Interviewer: The target is a bacterial DUF2383 domain-containing protein, with the sequence MATTVGTGDDLATLVKNFILLERDAIAAYDACIERLDAPHRKDKVSEFRADHARHLDELISLAGRVGAEAPAEGDMKQMLTTGKVAMADLVGGDGAILKAMSTNESDTVTAYERGAGNAAIPAEHRGLFERAHADEVRHKSWMESEAQAA

The starting minibinder is QSVFEKAIDDLDGIEIKSGAQRFFYFLIFADKAKALIKQGASEEEVERARKEYIAAVREIQAQ

Structure prediction before any mutation:
Amino acid sequence: MATTVGTGDDLATLVKNFILLERDAIAAYDACIERLDAPHRKDKVSEFRADHARHLDELISLAGRVGAEAPAEGDMKQMLTTGKVAMADLVGGDGAILKAMSTNESDTVTAYERGAGNAAIPAEHRGLFERAHADEVRHKSWMESEAQAA
Amino acid sequence: QSVFEKAIDDLDGIEIKSGAQRFFYFLIFADKAKALIKQGASEEEVERARKEYIAAVREIQAQ
Repeated sequence: MATTVGTGDDLATLVKNFILLERDAIAAYDACIERLDAPHRKDKVSEFRADHARHLDELISLAGRVGAEAPAEGDMKQMLTTGKVAMADLVGGDGAILKAMSTNESDTVTAYERGAGNAAIPAEHRGLFERAHADEVRHKSWMESEAQAA
Repeated sequence: QSVFEKAIDDLDGIEIKSGAQRFFYFLIFADKAKALIKQGASEEEVERARKEYIAAVREIQAQ
């Protein structure tokens, strides 16, 4: 089921939740890169991670302009620091890893689609959400295609 | 359908705040399932582990 990020009518809360979304996305990308076997897949997913880092920087800047909280850590930080996410390698696992990422990337696509269409976002800031949405559609498309090839 | 694909489908059916959190829930289960299989667990035992884990995730998300 889809995320709730991008919903609601409070600008500060929206921006805060997008920052948390991107911090958790970057953590997921790091876990994905560590587990992928093929170098070309690691490289491509690393390029997508850089897009998420740029989105995060833009969102933090936006938070400052609108008085929103910019959390320093995502929701998944505690799970990573307590060792809940194991470093085990999945045999023949690039396909399953990419499938899991592509399925869950649908949530990020949905969040930014909602953000781009959310009336609470001032018009001068809507472009950030439109560009991030386009990036996430491109990320999801590549992951779906590559998971099938794996 | 593999136990990993079943877990992906199960997690898609839970309301989770973000895809990243959903992905991390998957990784936790995948590691547990791989360990069980390596130890010789039966398909029934792995399926039980999947169901128990998914129930735990639902409980966490229901808070």

Designer: Every structure and outcome here is computed, by comparing predicted interfaces, and none is measured.

Interviewer: On the binder's first helix, D12 makes a backbone hydrogen bond with target M1, and on its second, F26 rests on target A100. Is D12E+F26D likely to strengthen binding?

Designer: No, it probably weakens it. The candidate has no reliable predicted placement. Putting a charge against a nonpolar alanine may be costly, but the changes aren't separated.

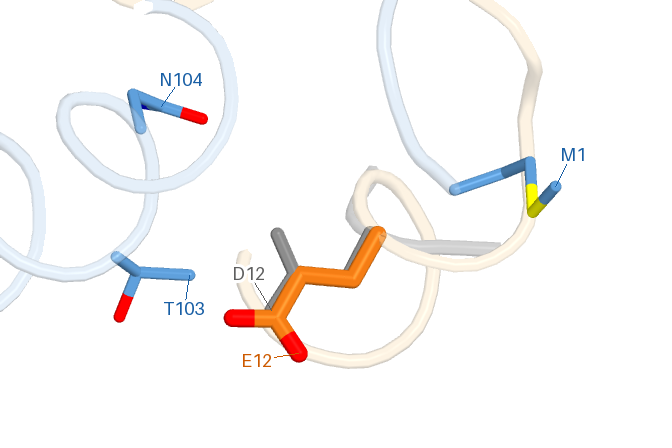
D12E laid onto the earlier design's pose near target M1, T103 and N104, with the old side chain gray, the new one orange and target residues blue. Throughout, dashed lines are the polar contacts of just the one model drawn; some don't hold up in repeat predictions, and the text doesn't count them.

Interviewer: Binder F23 nestles among target A28, C32, A100 and M101, while Y25 touches target M79. Does F23T+Y25I at least match the current lead?

Designer: No, it is predicted to fall short, with no dependable pose. Threonine probably can't fill the ring's hydrophobic niche, though Y25I may contribute.

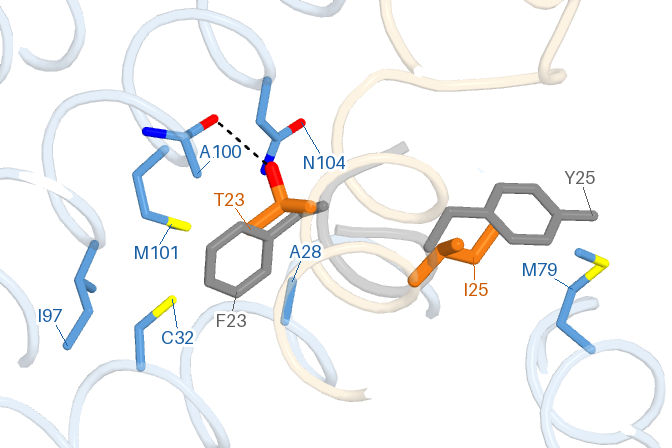
F23T+Y25I with target residues including A28, C32, M79, A100 and M101.

Interviewer: Besides D12's bond to target M1, the binder's loop residue K17 has a backbone hydrogen bond to target T3 and a salt bridge with D75. Does D12Q+K17Y damage binding?

Designer: It doesn't; predicted binding is stable. Q12 moves to target T103, and Y17 keeps the backbone bond while trading the salt bridge for contact with target V5. The lost bonds seem dispensable or compensated. The starting design remains the current lead.

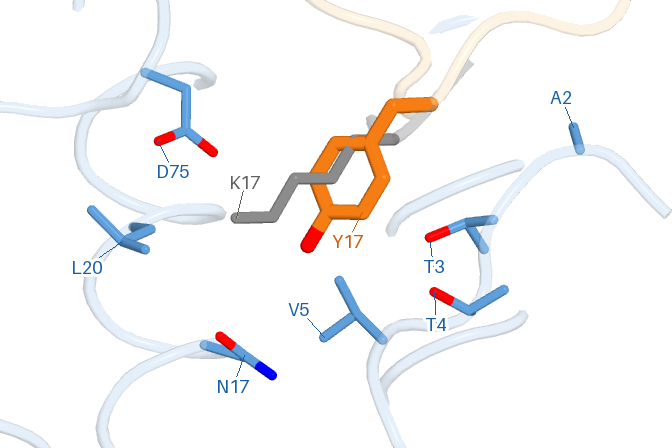
K17Y with target residues including T3, V5 and D75.

Interviewer: I8, on the binder's first helix, lies against target K99, A100 and T103. A30, on the second, touches target L90. Is I8V+A30F likely to be harmful?

Designer: No, likely very beneficial, and it becomes the current lead. V8 meets target A96, K99 and A100, while F30 reaches R35, G93 and I97. The pose shifts: binder F26 gains target A96 and I97, and L27 gains A31, while D12 and K17 lose their bonds. Broader hydrophobic packing plausibly outweighs those losses, though this candidate can't divide the credit.

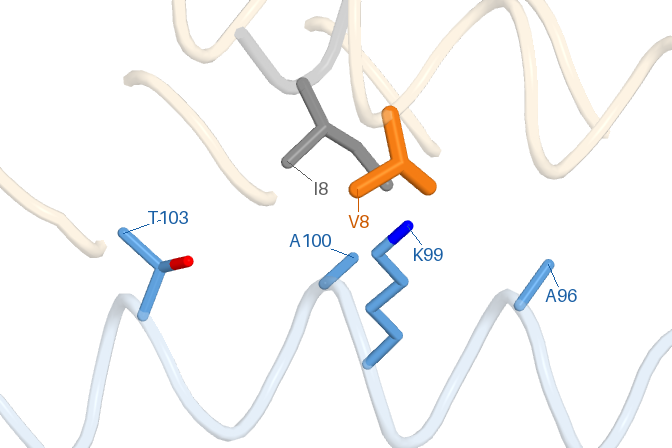
I8V with target A96, K99, A100 and T103.

Interviewer: Binder K17 now only grazes target A2 and T3. G19, on the second helix, makes a backbone hydrogen bond to target D107. Should K17L+G19R bind worse than the current lead?

Designer: Yes, it should be much worse, and no trustworthy pose emerges. Arginine might seem a natural partner for D107, but glycine may be what lets the backbone approach so closely. K17L could also play a part.

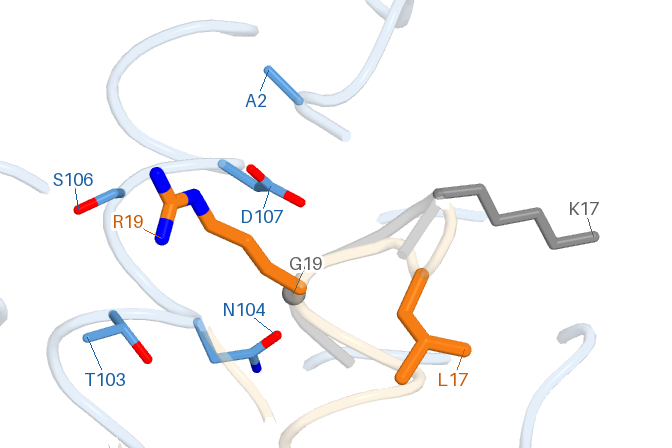
K17L+G19R with target residues including A2, N104 and D107.

Interviewer: E5, on the binder's first helix, brushes target A96, and L27, on the second, sits against target A31 and R35. Better or worse after E5Q+L27F?

Designer: Far worse, apparently, with no convincing placement. A rigid ring may not fit where leucine does, although losing E5's charge could matter too.

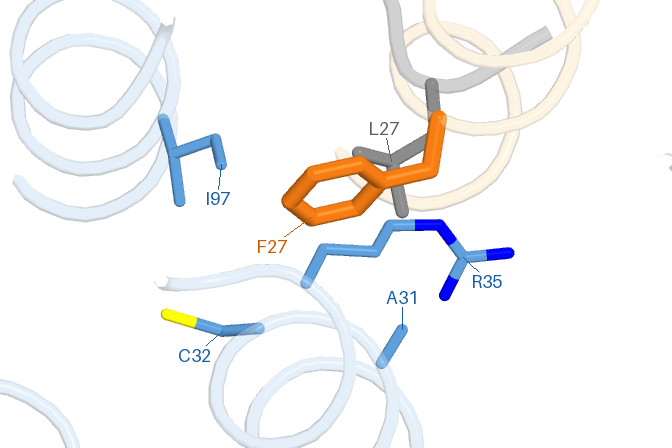
L27F with target A31, C32, R35 and I97.

Interviewer: F4, near the binder's N-terminus, lightly touches target G93 and A96, and F30 lies on target R35, G93 and I97. Is F4T+F30H likely to strengthen binding?

Designer: No, it probably weakens it greatly, and the pose is uncertain. Both changes make a hydrophobic side chain smaller and more polar. I suspect F30H more, since F30 is more engaged.

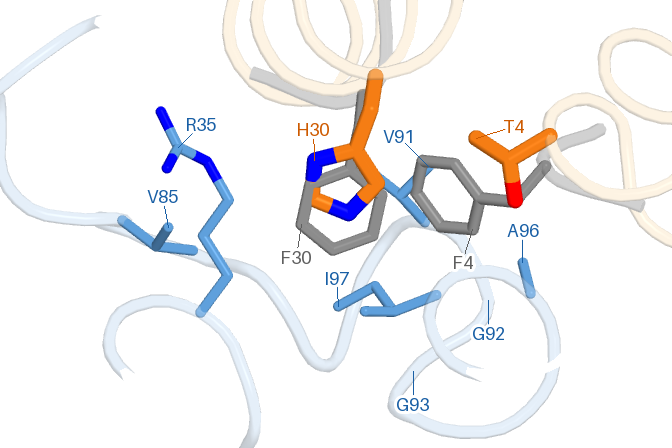
F4T+F30H with target residues including R35, G93, A96 and I97.

Interviewer: I28, on the binder's second helix, just skims target M79. Is I28E at least as good as the current lead?

Designer: Yes, it is predicted to surpass it by a wide margin, and it becomes the current lead. E28 has no lasting contact with the target, so contacts don't explain the gain. Perhaps glutamate, which favors helices and water, better suits a largely exposed position.

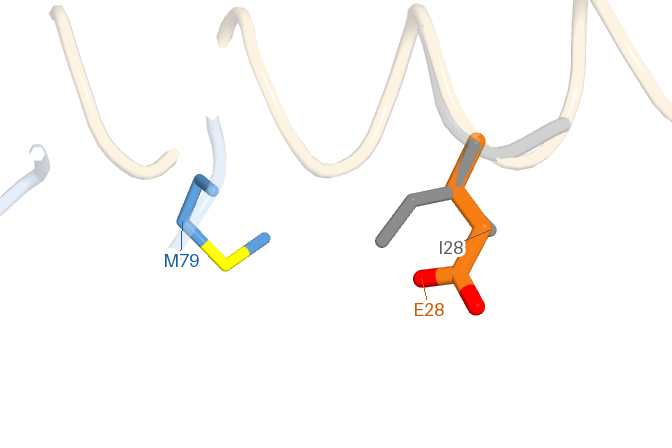
I28E with target M79.

Interviewer: Binder G19 bonds to target D107 through its backbone, and Q21 leans on target M76. Does G19Y+Q21V damage binding?

Designer: It does; predicted binding suffers badly. Y19 touches target L21, A25, N104 and D107 and hydrogen-bonds to A25's backbone, while V21 keeps M76. Binder R22 gains a salt bridge with target D107, and F23 reaches N104. But binder A20 loses its bond to N104, F23 loses C32, and V8 loses A100. The tyrosine may push the helix out of its seat, though Q21V could share the blame.

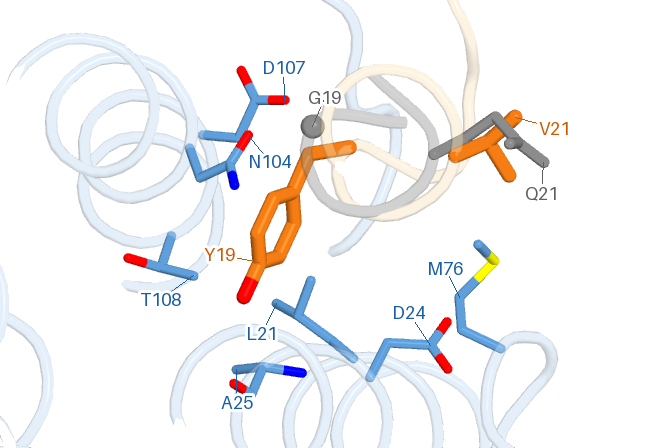
G19Y+Q21V with target residues including L21, A25, M76, N104 and D107.

Interviewer: Next along that helix, A20 fits against target D24 and M76, with a backbone hydrogen bond to N104. Is A20V likely to be harmful?

Designer: Yes, likely harmful. Valine keeps those contacts and adds target A28, so nothing lost explains it. Its branched side chain may crowd the spot or suit the helix less well.

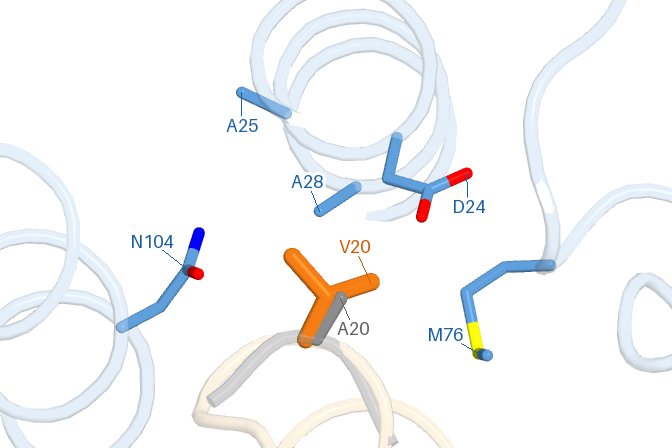
A20V with target D24, A25, A28, M76 and N104.

Interviewer: E15, in the binder's loop, makes only glancing contact with target M1. Should E15P bind worse than the current lead?

Designer: No, it should be about the same. Proline touches M1 just as lightly, and the loop seems to tolerate its rigidity.

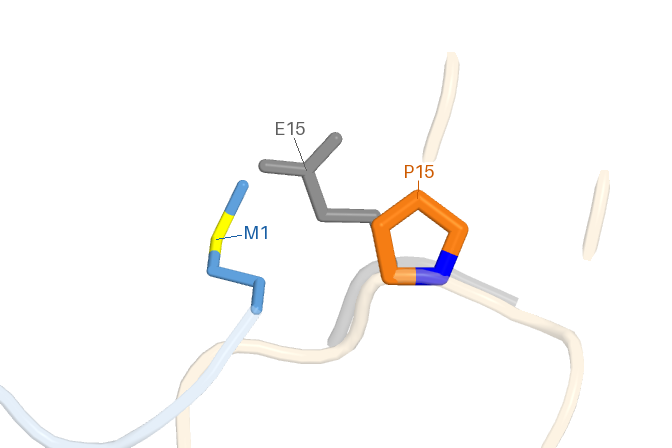
E15P with target M1.

Interviewer: S18, in the same loop, grazes target D107. Better or worse after S18N?

Designer: Neither, it should be similar. N18 hydrogen-bonds to target D24, and binder D12 to target T103. Such bonds may do little more than replace bonds to water, and the change isn't kept.

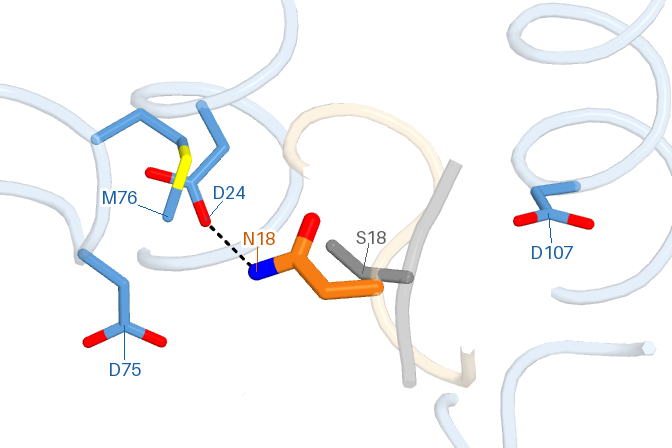
S18N with target D24, D75, M76 and D107.

Interviewer: Binder F30 covers target R35, G93 and I97. Is F30S likely to strengthen binding?

Designer: No, it probably weakens it sharply. Serine holds no steady contact, and new ones from binder D12 and R22 to target T103 don't compensate. This single change isolates the ring's value: it likely supplies a broad nonpolar face that serine lacks and histidine may imitate poorly.

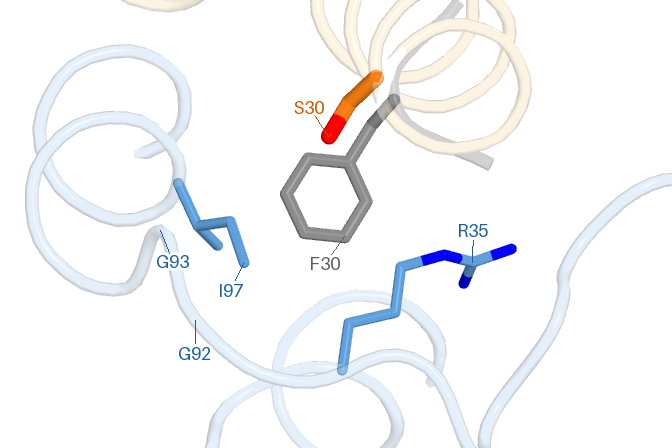
F30S with target R35, G92, G93 and I97.

Interviewer: In the current lead, the binder's K17 has no persistent target contact. Does K17P at least match it?

Designer: Yes, it is expected to match it. Proline only brushes target T3, so this loop position appears to contribute little in this pose.

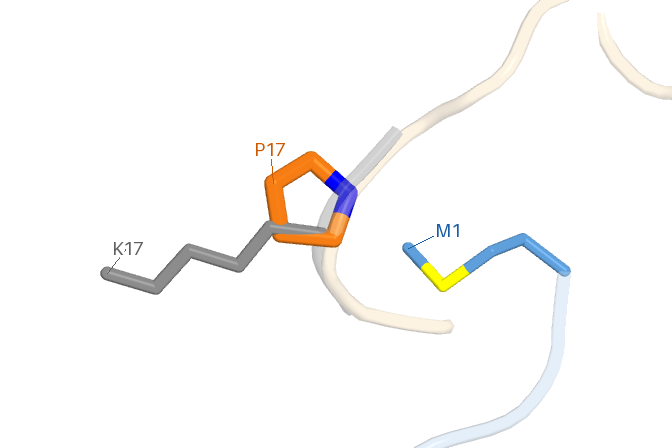
K17P with target M1.

Interviewer: Binder D12 only just reaches target T103. Does D12N damage binding?

Designer: It doesn't; modelled binding holds steady. N12 rests against T103 and hydrogen-bonds to it, but neither that bond nor the lost charge seems to count for much.

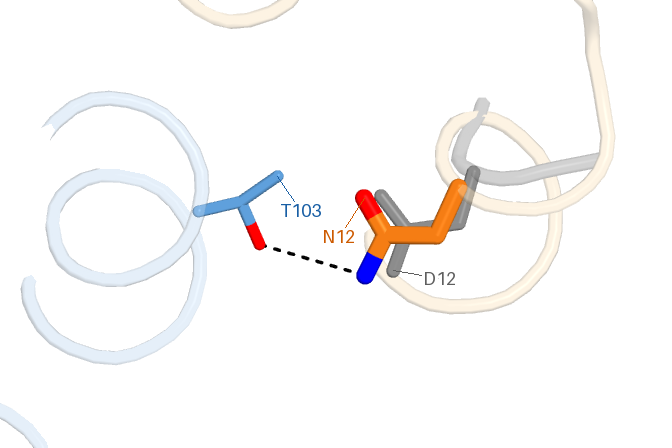
D12N with target T103.

Interviewer: On the binder's second helix, Q21 touches target M76, while Y25 now makes no stable contact. Is Q21L+Y25R likely to be harmful?

Designer: Yes, likely harmful. L21 still meets M76, and R25 skims target M79. Those contacts don't account for the drop, and I can't assign it to either change.

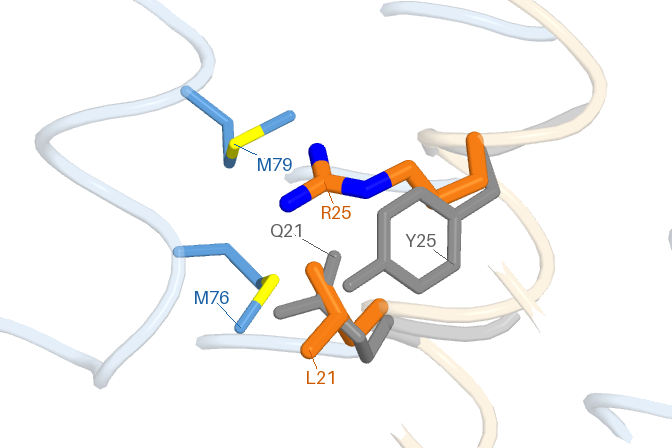
Q21L+Y25R with target M76 and M79.

Interviewer: Farther along that helix, K38 brushes target M87 and D89. Should K38Q bind worse than the current lead?

Designer: No, it should be comparable. Q38 settles against target L90, and binder D31 gains target M87. The lysine's charge seems unnecessary, even near D89.

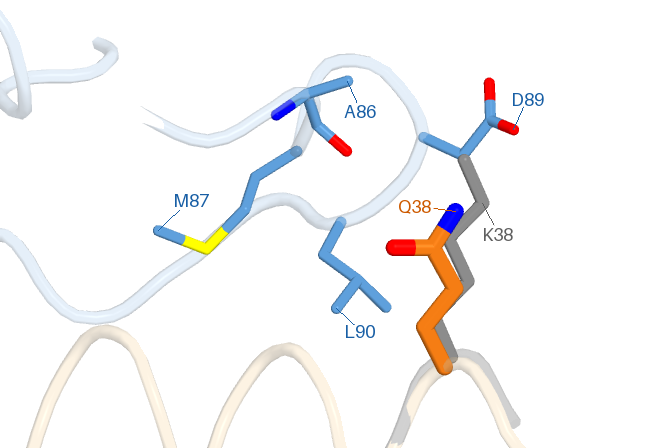
K38Q with target A86, M87, D89 and L90.

Interviewer: Binder E15 and S18 lightly touch target M1 and D107, respectively. Better or worse after E15P+S18N?

Designer: Neither, it should be similar. P15 still grazes M1, N18 bonds to target D24, and binder D12 touches and bonds to target T103. Changes that look neutral apart stay neutral together, suggesting a permissive loop.

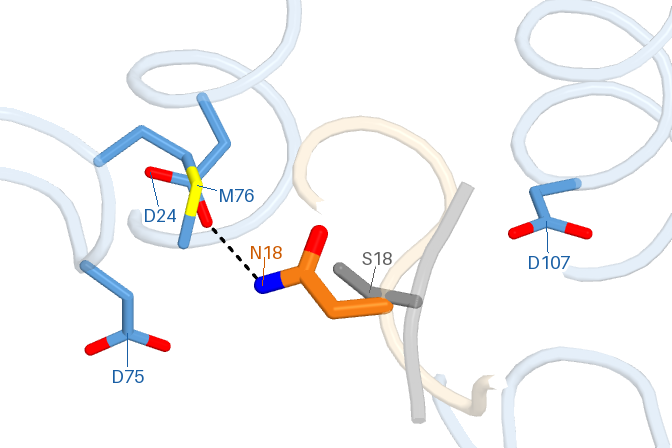
S18N with target D24, D75, M76 and D107.

Interviewer: Which design comes out best overall?

Designer: The one carrying I8V+I28E+A30F. It has a confidently modelled interface and is predicted to bind far better than the start. Its sequence is QSVFEKAVDDLDGIEIKSGAQRFFYFLEFFDKAKALIKQGASEEEVERARKEYIAAVREIQAQ

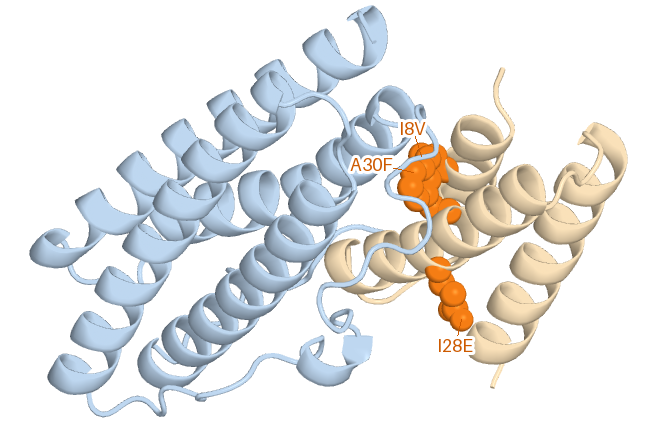
The final complex, with the target pale blue, the binder pale orange and the side chains that differ from the start as orange spheres.

Interviewer: So what does this target want from a binder?

Designer: The predictions favor a hydrophobic face on the binder's second helix. F23 fits among target A28, C32, I97, A100 and M101, and F24 spans A27, A28, A31, M76, M79 and L80. F26 covers target A96, I97 and A100, L27 meets A31 and R35, and F30 lies on R35, G93 and I97. The evidence is most direct for a large nonpolar ring at 30; F23, F26 and L27 change only in pairs, and F24 is untested.

Small residues seem best at binder 19 and 20, whose backbones bond to target D107 and N104. Glutamate is favored over isoleucine at 28, despite making no steady contact. Around this core, binder V8 rests on target K99 and A100, D9 and D31 form salt bridges with target K99 and R35, and K34 bonds to the backbone of target L90 and G92.

The predictions argue against shrinking the core rings or making them polar, against bulk at 19 or 20, and more tentatively against a ring at 27. Binder positions 12, 15, 17, 18 and 38 tolerate some change, but the extra contacts tried there bring no predicted gain.